Designing a minibinder against Sporomusa RadC

The target is the DNA repair protein RadC from Sporomusa, or possibly one domain of it: MRINRYTVKLIKEGGINYSLEEAVISPEIAKDVIERVFALSTSTVEKLGIITLNVKNKIAGLHLIAVGSLNQAFVGAREIFQQALLNNASSIILFHNHPSGNSEPSDADIQLTKKVEDAGQLLGIKVLDHIIVGECGEYVSLKAKGLF

The starting design is a 94-residue minibinder: GEVEVEEVRLTVEDTEEGGERTRDITLYQRFRVELGDDEATVELFADATFTEVGDEQDMELEISIDSDSDELDDEVIDQVFIPAYAVIRFAVRN

The predicted pose of the binder on its target:
């Protein structure tokens, strides 16, 4: 019987050190930072990532977790919290875009967010929000809509 | 399936040289995992190195798992990784 083996060597890569004079305290600030770094509103492919935050809600980093068709690749709590752990995050904000331009969350978006929040509770890492970026500055905050 | 931790072994070693603090963490965990009507054993091995110089922090992490089952899906694998992350985060912060 073949033994399944996972080896993960995590080096801080794919993230961007970013300083902001103010804490990330609102969905609009989060969206503006995401767009400044990644310009997701113009992306033709889905990209999912996180903002890692310290105890003062200041950015530790922004990290892409998955690029391309998200329904073909598993994106789970393991990958998300690898980055959070490596960046010593106190909290995270999830983000992704819909290439269609429509920022309305799918059931899958909501389910992922809830799963990530559950894992975060076990780790003591708070999931503050999930930001979905559409076209022309449009975005949705799942927290603001009460969806988790 | 349901995942239960059967054994944890944790070693923490601190060193400091030239203003650089290093914490080496070695973790072993054994899990019992329910796979429908069957059970599997999953062993997790993790090595973490946390380095601090002034206000700069860095971490390297290597995790591997071995199992007597070849049917572990990504969700089951997440369920063994998350507890390991929790132990490592605790060990880094305390």
């Amino acid at each position: 019987m073949r033994i399944n083996r996972y080896t993960v060597k995590l080096i801080k890569e794919g993230g961007i050190n970013y300083s902001l004079e103010e804490a990330v305290i609102s969905p609009e600030i989060a969206k503006d930072v995401i767009e400044r770094v990644f310009a997701l509103s113009t992306s033709t492919v889905e990209k999912l990532g996180i903002i890692t935050l310290n105890v003062k809600n200041k950015i530790a980093g922004l990290h892409l977790i998955a690029v391309g068709s998200l329904n073909q690749a598993f994106v789970g709590a393991r990958e998300i919290f690898q980055q959070a752990l490596l960046n010593n995050a106190s909290s995270i904000i999830l983000f992704h875009n819909h290439p269609s331009g429509n920022s309305e969350p799918s059931d899958a978006d909501i389910q992922l967010t809830k799963k990530v929040e559950d894992a975060g509770q076990l780790l003591g890492i708070k999931v503050l929000d999930h930001i979905i970026v559409g076209e022309c500055g449009e975005y949705v905050s799942l927290k603001a809509k009460g969806l988790f | 399936g349901e995942v239960e931790v059967e054994e944890v072994r944790l070693t923490v070693e601190d060193t400091e040289e030239g203003g650089e603090r290093t914490r080496d963490i070695t973790l072993y965990q054994r899990f019992r995992v329910e796979l429908g009507d069957d059970e599997a054993t999953v062993e997790l091995f993790a090595d973490a190195t946390f380095t601090e110089v002034g206000d700069e922090q860095d971490m390297e992490l290597e995790i591997s798992i071995d199992s007597d089952s070849d049917e572990l899906d990504d969700e089951v694998i997440d369920q063994v990784f998350i507890p390991a992350y929790a132990v490592i985060r605790f060990a880094v912060r305390n």

The site combines a target strand around Arg5 and Tyr6 with a helical surface that includes Arg78, Phe81, Leu85, Leu122 and Leu123. The binder lays its fourth strand along the former and its helix across the latter. Nothing here was made or tested, so all structures and outcomes are computed. Each round is compared with the baseline, the best design so far.

Round 1. Changing binder isoleucine 65 to proline and aspartate 78 to serine brings a large predicted loss, with no reliable pose. Ile65 made a backbone hydrogen bond with target Tyr6, and Asp78 a salt bridge with target Arg78. Proline lacks an amide hydrogen and serine lacks charge, so either could be responsible.

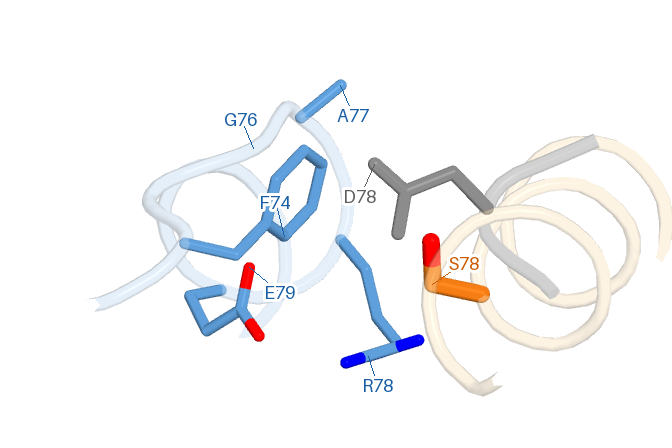
Aspartate 78 to serine, overlaid on the earlier pose near target Arg78 and Glu79, with the old side chain gray, the new one orange and target residues blue. The close-ups each come from a single predicted structure, whose polar contacts are dashed; a bond that most other predictions lack is treated as absent in the text.

Round 2. With binder isoleucine 77 to leucine and phenylalanine 81 to arginine, computed binding goes down sharply. Both original helix residues packed against target Arg78, and Ile77 also against target Tyr6. The new pose is uncertain, but placing one arginine beside another may cause repulsion.

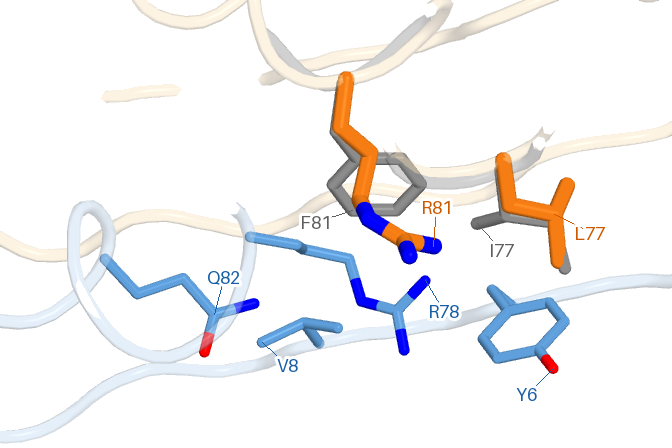
Isoleucine 77 to leucine and phenylalanine 81 to arginine, overlaid on the earlier pose near target Tyr6 and Arg78.

Round 3. Binder isoleucine 77 to phenylalanine and tyrosine 85 to glutamine leave predicted binding greatly reduced. Tyr85 lay against target Arg78, Phe81, Gln82 and Leu85 and hydrogen-bonded to the Arg78 backbone. No dependable pose emerges, though polar, flexible glutamine seems a poor substitute for that ring.

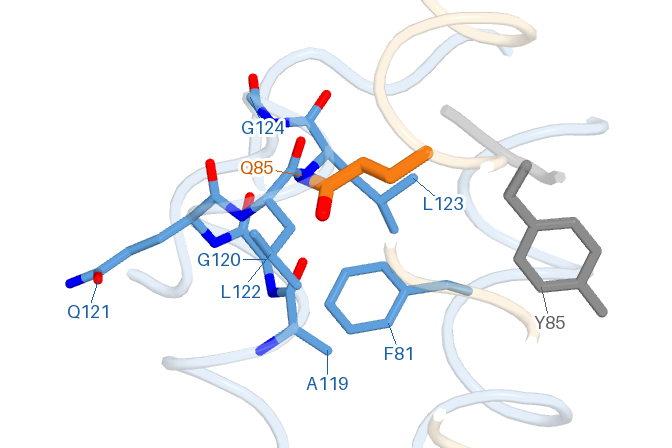
Tyrosine 85 to glutamine, overlaid on the earlier pose near target Phe81, Leu122 and Leu123.

Round 4. The variant with binder aspartate 74 to arginine and tyrosine 85 to valine ranks far lower. Its placement is unresolved. Reversing the charge at 74 rules out a salt bridge to target Arg78, while valine is probably too short to cover tyrosine's patch.

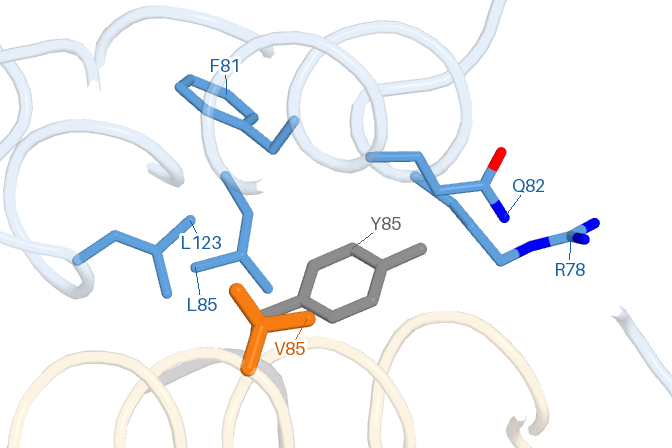
Tyrosine 85 to valine, with target Arg78, Phe81 and Leu85.

Round 5. Predicted affinity decreases with binder aspartate 66 to tyrosine and tyrosine 85 to alanine. Strand position 66 trades its salt bridge with target Arg5 for packing on Asn4, and Ala85 only grazes target Leu85 and Leu123. Both changes plausibly contribute.

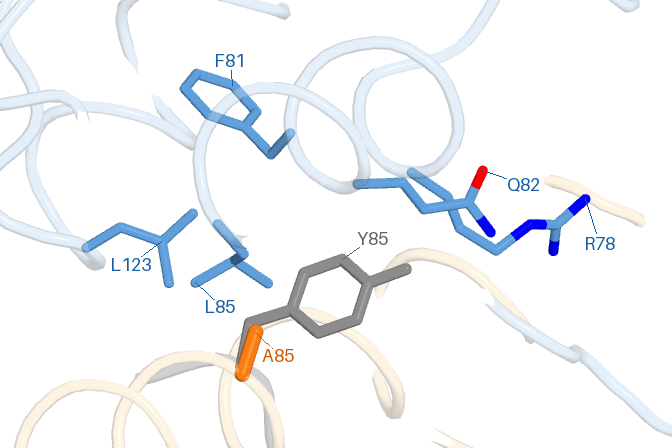
Tyrosine 85 to alanine, with target Arg78, Leu85 and Leu123.

Round 6. Binder serine 69 to valine and tyrosine 85 to phenylalanine leave predicted binding essentially unchanged. Loop position 69 loses its hydrogen bond to target Asn4. Phe85 cannot bond to the target Arg78 backbone, but it keeps tyrosine's packing and reaches target Leu10, suggesting that the ring matters more than the hydroxyl. The baseline stays.

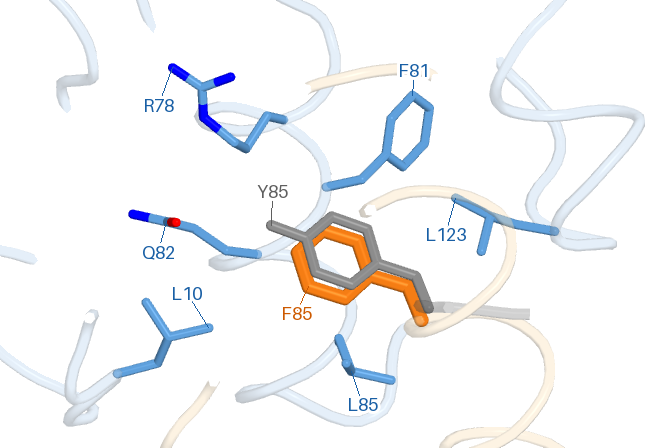
Tyrosine 85 to phenylalanine, with target Leu10, Arg78 and Phe81.

Round 7. A steep predicted loss follows binder serine 64 to threonine and tyrosine 85 to proline. Ser64 rested against target Thr7, but the variant cannot be placed with confidence. Proline is the likelier cause, since it removes the ring and tends to break helices.

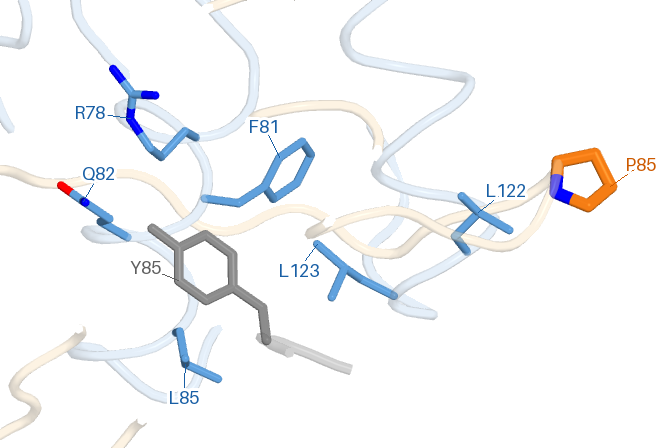
Tyrosine 85 to proline, overlaid on the earlier pose near target Arg78, Phe81 and Leu85.

Round 8. Combining binder glutamate 60 to phenylalanine, glutamate 75 to isoleucine and phenylalanine 81 to tryptophan sends computed binding far down. Glu60 had little contact, Glu75 paired with target Lys115, and Phe81 lay on target Arg78. Without a trustworthy pose, the lost charge and the bulkier ring are only possible explanations.

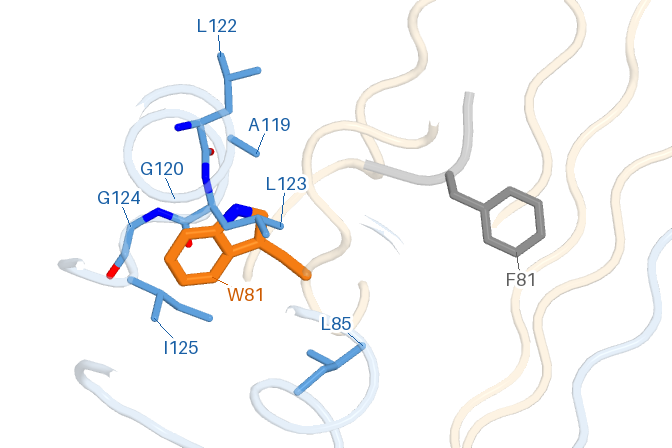
Phenylalanine 81 to tryptophan, overlaid on the earlier pose near target Leu85, Leu122 and Leu123.

Round 9. Binder threonine 22 to isoleucine and isoleucine 65 to alanine give a predicted gain. Position 22 stays off the interface. Ala65 keeps the backbone bond to target Tyr6 but gives up packing on it, and binder Arg93 loses its bond to target Asn88. These contacts do not explain the gain. Both substitutions enter the baseline.

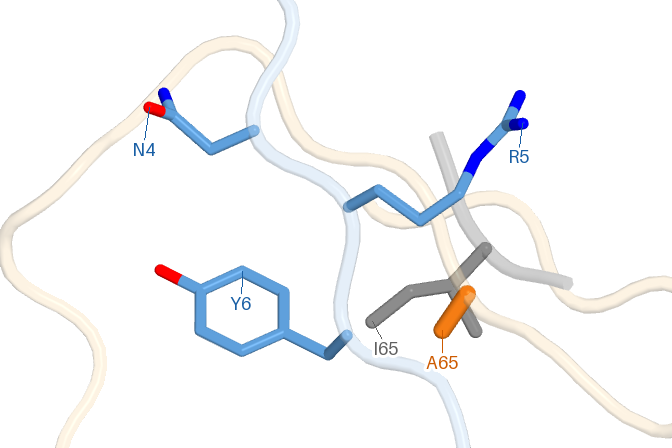
Isoleucine 65 to alanine, with target Asn4, Arg5 and Tyr6.

Round 10. With binder aspartate 68 to serine, isoleucine 82 to methionine and tyrosine 85 to phenylalanine, predicted binding is reduced. Position 68 remains marginal. Met82 keeps most of isoleucine's hydrophobic contacts but loses target Leu122, while Phe85 retains its packing and adds target Leu123. Since phenylalanine appeared tolerated earlier, methionine is a reasonable suspect.

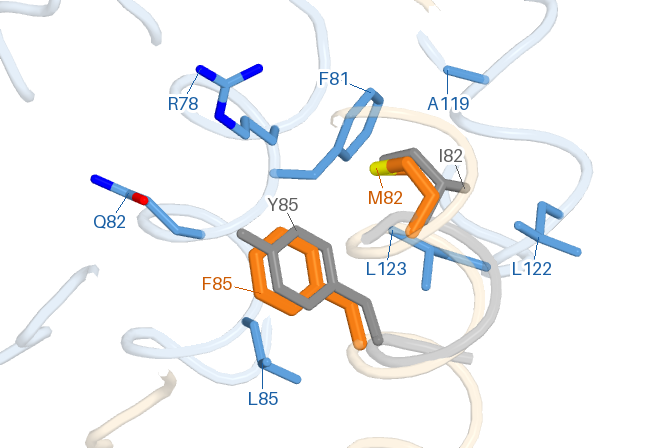
Isoleucine 82 to methionine and tyrosine 85 to phenylalanine, with target Phe81, Leu122 and Leu123.

Round 11. Binder glutamate 62 to tryptophan and tyrosine 85 to leucine rank lower. Trp62 gains packing on target Arg5, and binder Ile82 now meets target Arg78. Leu85, however, loses both the packing and the hydrogen bond with Arg78, hinting that hydrophobicity alone is insufficient there.

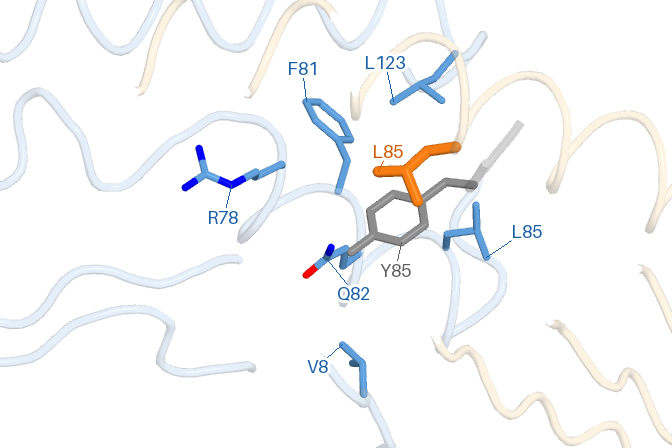
Tyrosine 85 to leucine, with target Arg78, Phe81 and Gln82.

Round 12. Predicted affinity increases with binder threonine 26 to asparagine, phenylalanine 50 to tyrosine and proline 83 to leucine. The first two sit on strands clear of the target. Leu83 brushes target Leu122, and binder Asp78 gains packing on target Gly76. Removing a proline may steady the helix, though its effect is not isolated. All three are carried forward.

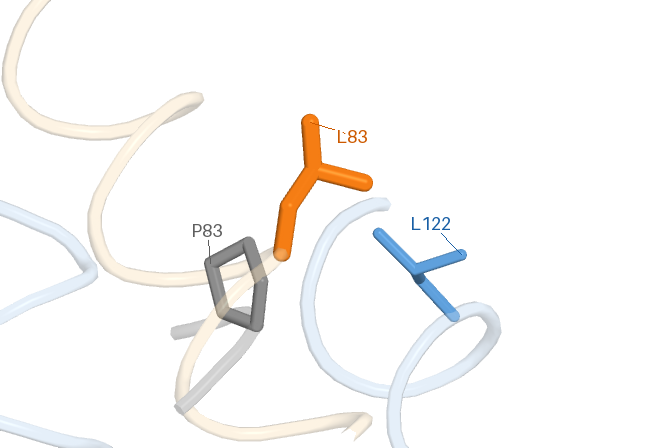
Proline 83 to leucine, with target Leu122.

Round 13. Binder glutamate 60 to glycine, leucine 61 to tyrosine and arginine 89 to lysine produce a large predicted loss. Tyr61 packs on target Val8, Leu85 and Leu86 but lacks the earlier backbone bond to Val8, and binder Met59 loses target Leu86. Lys89 keeps the bond to the target Leu123 backbone but not those to Ala89 and Gly124. Arginine's branched tip probably serves these carbonyls better, and glycine may loosen the strand.

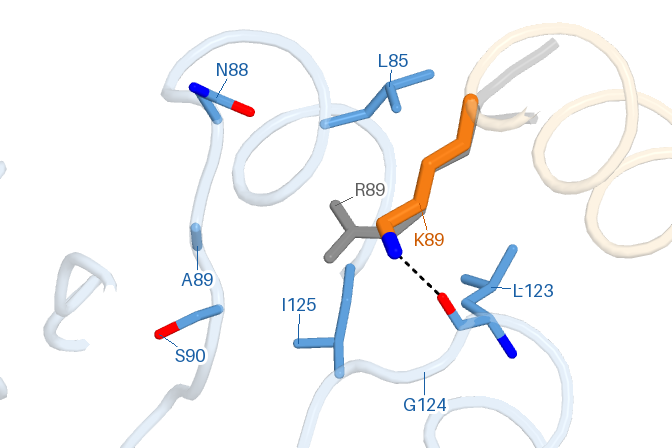
Arginine 89 to lysine, with target Ala89, Leu123 and Gly124.

Round 14. Computed binding goes down with binder aspartate 58 to lysine, leucine 61 to alanine and aspartate 70 to histidine. Lys58 makes no lasting contact, Ala61 moves its backbone bond from target Val8 to Leu10, and position 70 shifts from target Met1 to Arg2. Binder Ile63 now bonds to Val8, while binder Ile77 loses target Arg78. The rearranged strand pairing may suit the helix less well.

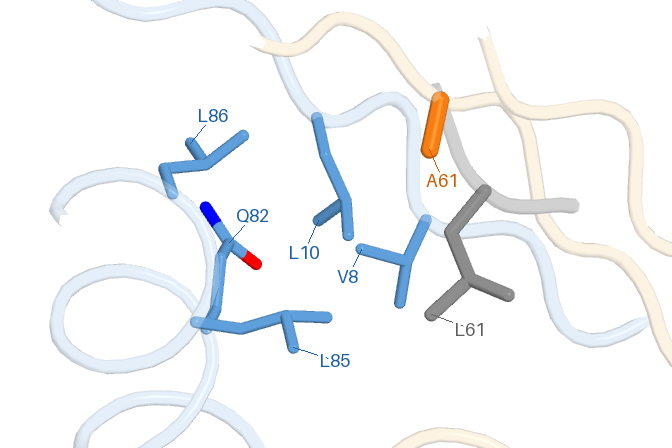
Leucine 61 to alanine, with target Val8 and Leu10.

Round 15. Binder glutamate 43 to aspartate and tyrosine 85 to phenylalanine rank about level with the baseline, which is retained. Position 43 has no steady contact, and binder Ser64 slips off target Arg5. Phe85 again preserves the packing without the hydrogen bond, supporting the view that the hydroxyl is dispensable.

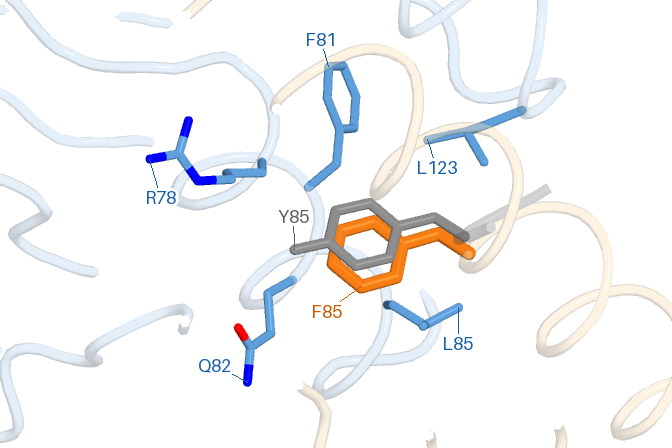
Tyrosine 85 to phenylalanine, with target Arg78, Phe81 and Leu85.

Round 16. A predicted loss accompanies binder alanine 40 to valine, serine 67 to alanine and tyrosine 85 to leucine. Val40 is off the interface, and Ala67 gains a backbone bond to target Asn4. Binder Leu85 again misses target Arg78, as now does binder Ile77, which may outweigh the added bond.

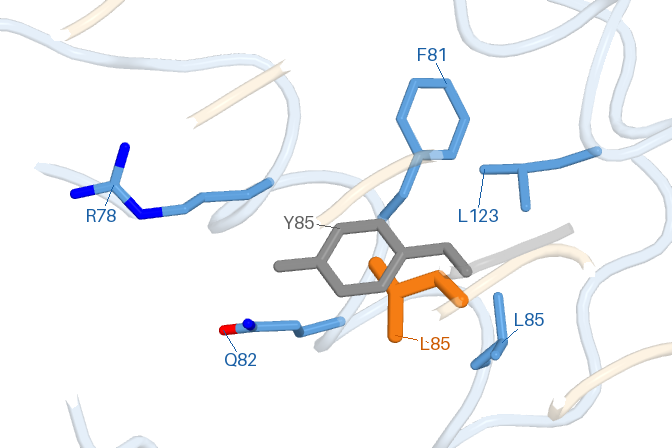
Tyrosine 85 to leucine, with target Arg78, Gln82 and Leu85.

Round 17. With binder leucine 61 to methionine, alanine 65 to tyrosine and aspartate 66 to tryptophan, predicted affinity decreases. Met61 packs on target Leu85 and Leu86 instead of bonding to Val8. Neither new aromatic residue holds a contact, and the salt bridge to target Arg5 disappears. The strand seems to gain nothing from the extra bulk.

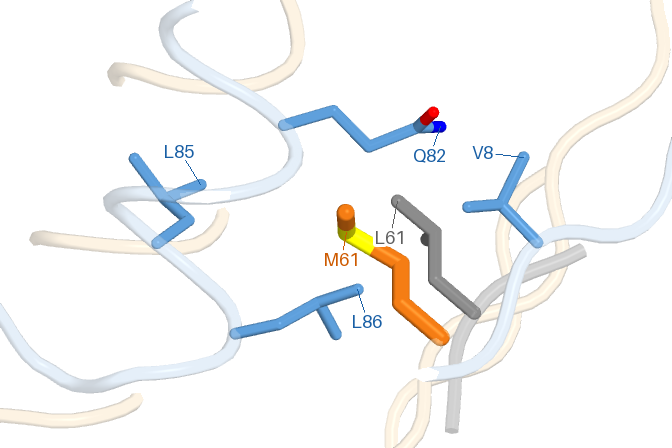
Leucine 61 to methionine, with target Val8, Leu85 and Leu86.

Round 18. Predicted binding is improved by binder leucine 72 to glutamate and alanine 86 to leucine. Loop position 72 remains peripheral. Where Ala86 only skimmed target Leu123, Leu86 packs against both Leu122 and Leu123. Covering this hydrophobic patch is the likeliest explanation, although the substitutions were not tried separately. Both are kept.

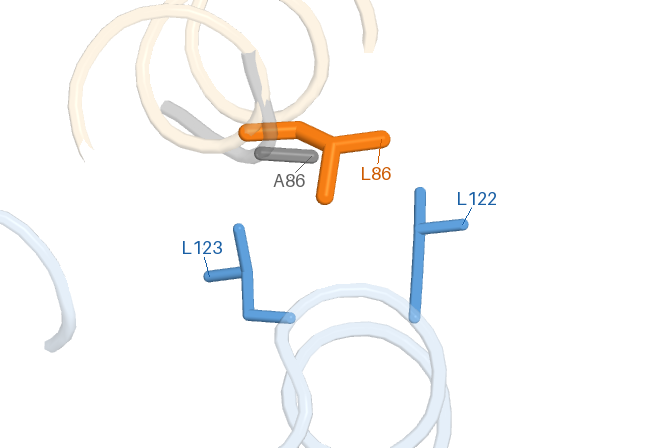
Alanine 86 to leucine, with target Leu122 and Leu123.

The best design overall carries the substitutions from rounds 9, 12 and 18, ranks far higher than the start and has a confidently predicted interface: GEVEVEEVRLTVEDTEEGGERIRDINLYQRFRVELGDDEATVELFADATYTEVGDEQDMELEISADSDSDEEDDEVIDQVFILAYLVIRFAVRN

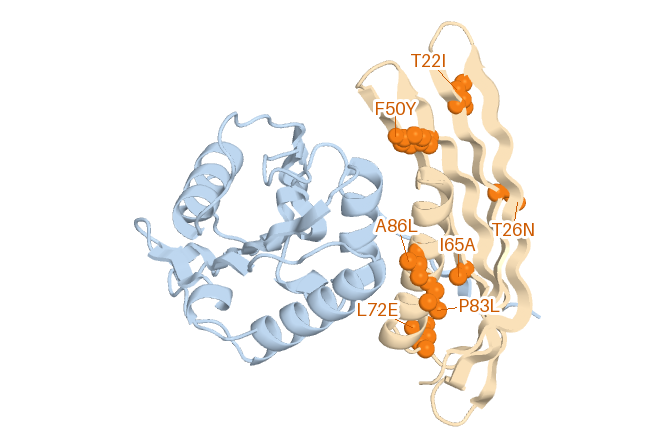
The final complex, with the target pale blue, the binder pale orange and side chains that differ from the start as orange spheres.

Against this target, the predictions favor a strand paired with target Asn4 and Tyr6, beside a helix that covers the hydrophobic surface. On the binder helix, they favor tyrosine or phenylalanine at 85, phenylalanine at 81, branched hydrophobic residues at 77, 82 and 86, and arginine at 89 to reach target backbone carbonyls. The best design also keeps acidic residues at binder positions 66, 74, 75 and 78, facing target Arg5, Arg78 and Lys115, along with leucine at 61 and a small residue at 65. Since substitutions always came in groups, individual preferences are inferences. The modelled results argue against proline in the pairing strand or helix, nonaromatic residues at 85, bulky rings at 61, 65 or 66, and added positive charge near target Arg78.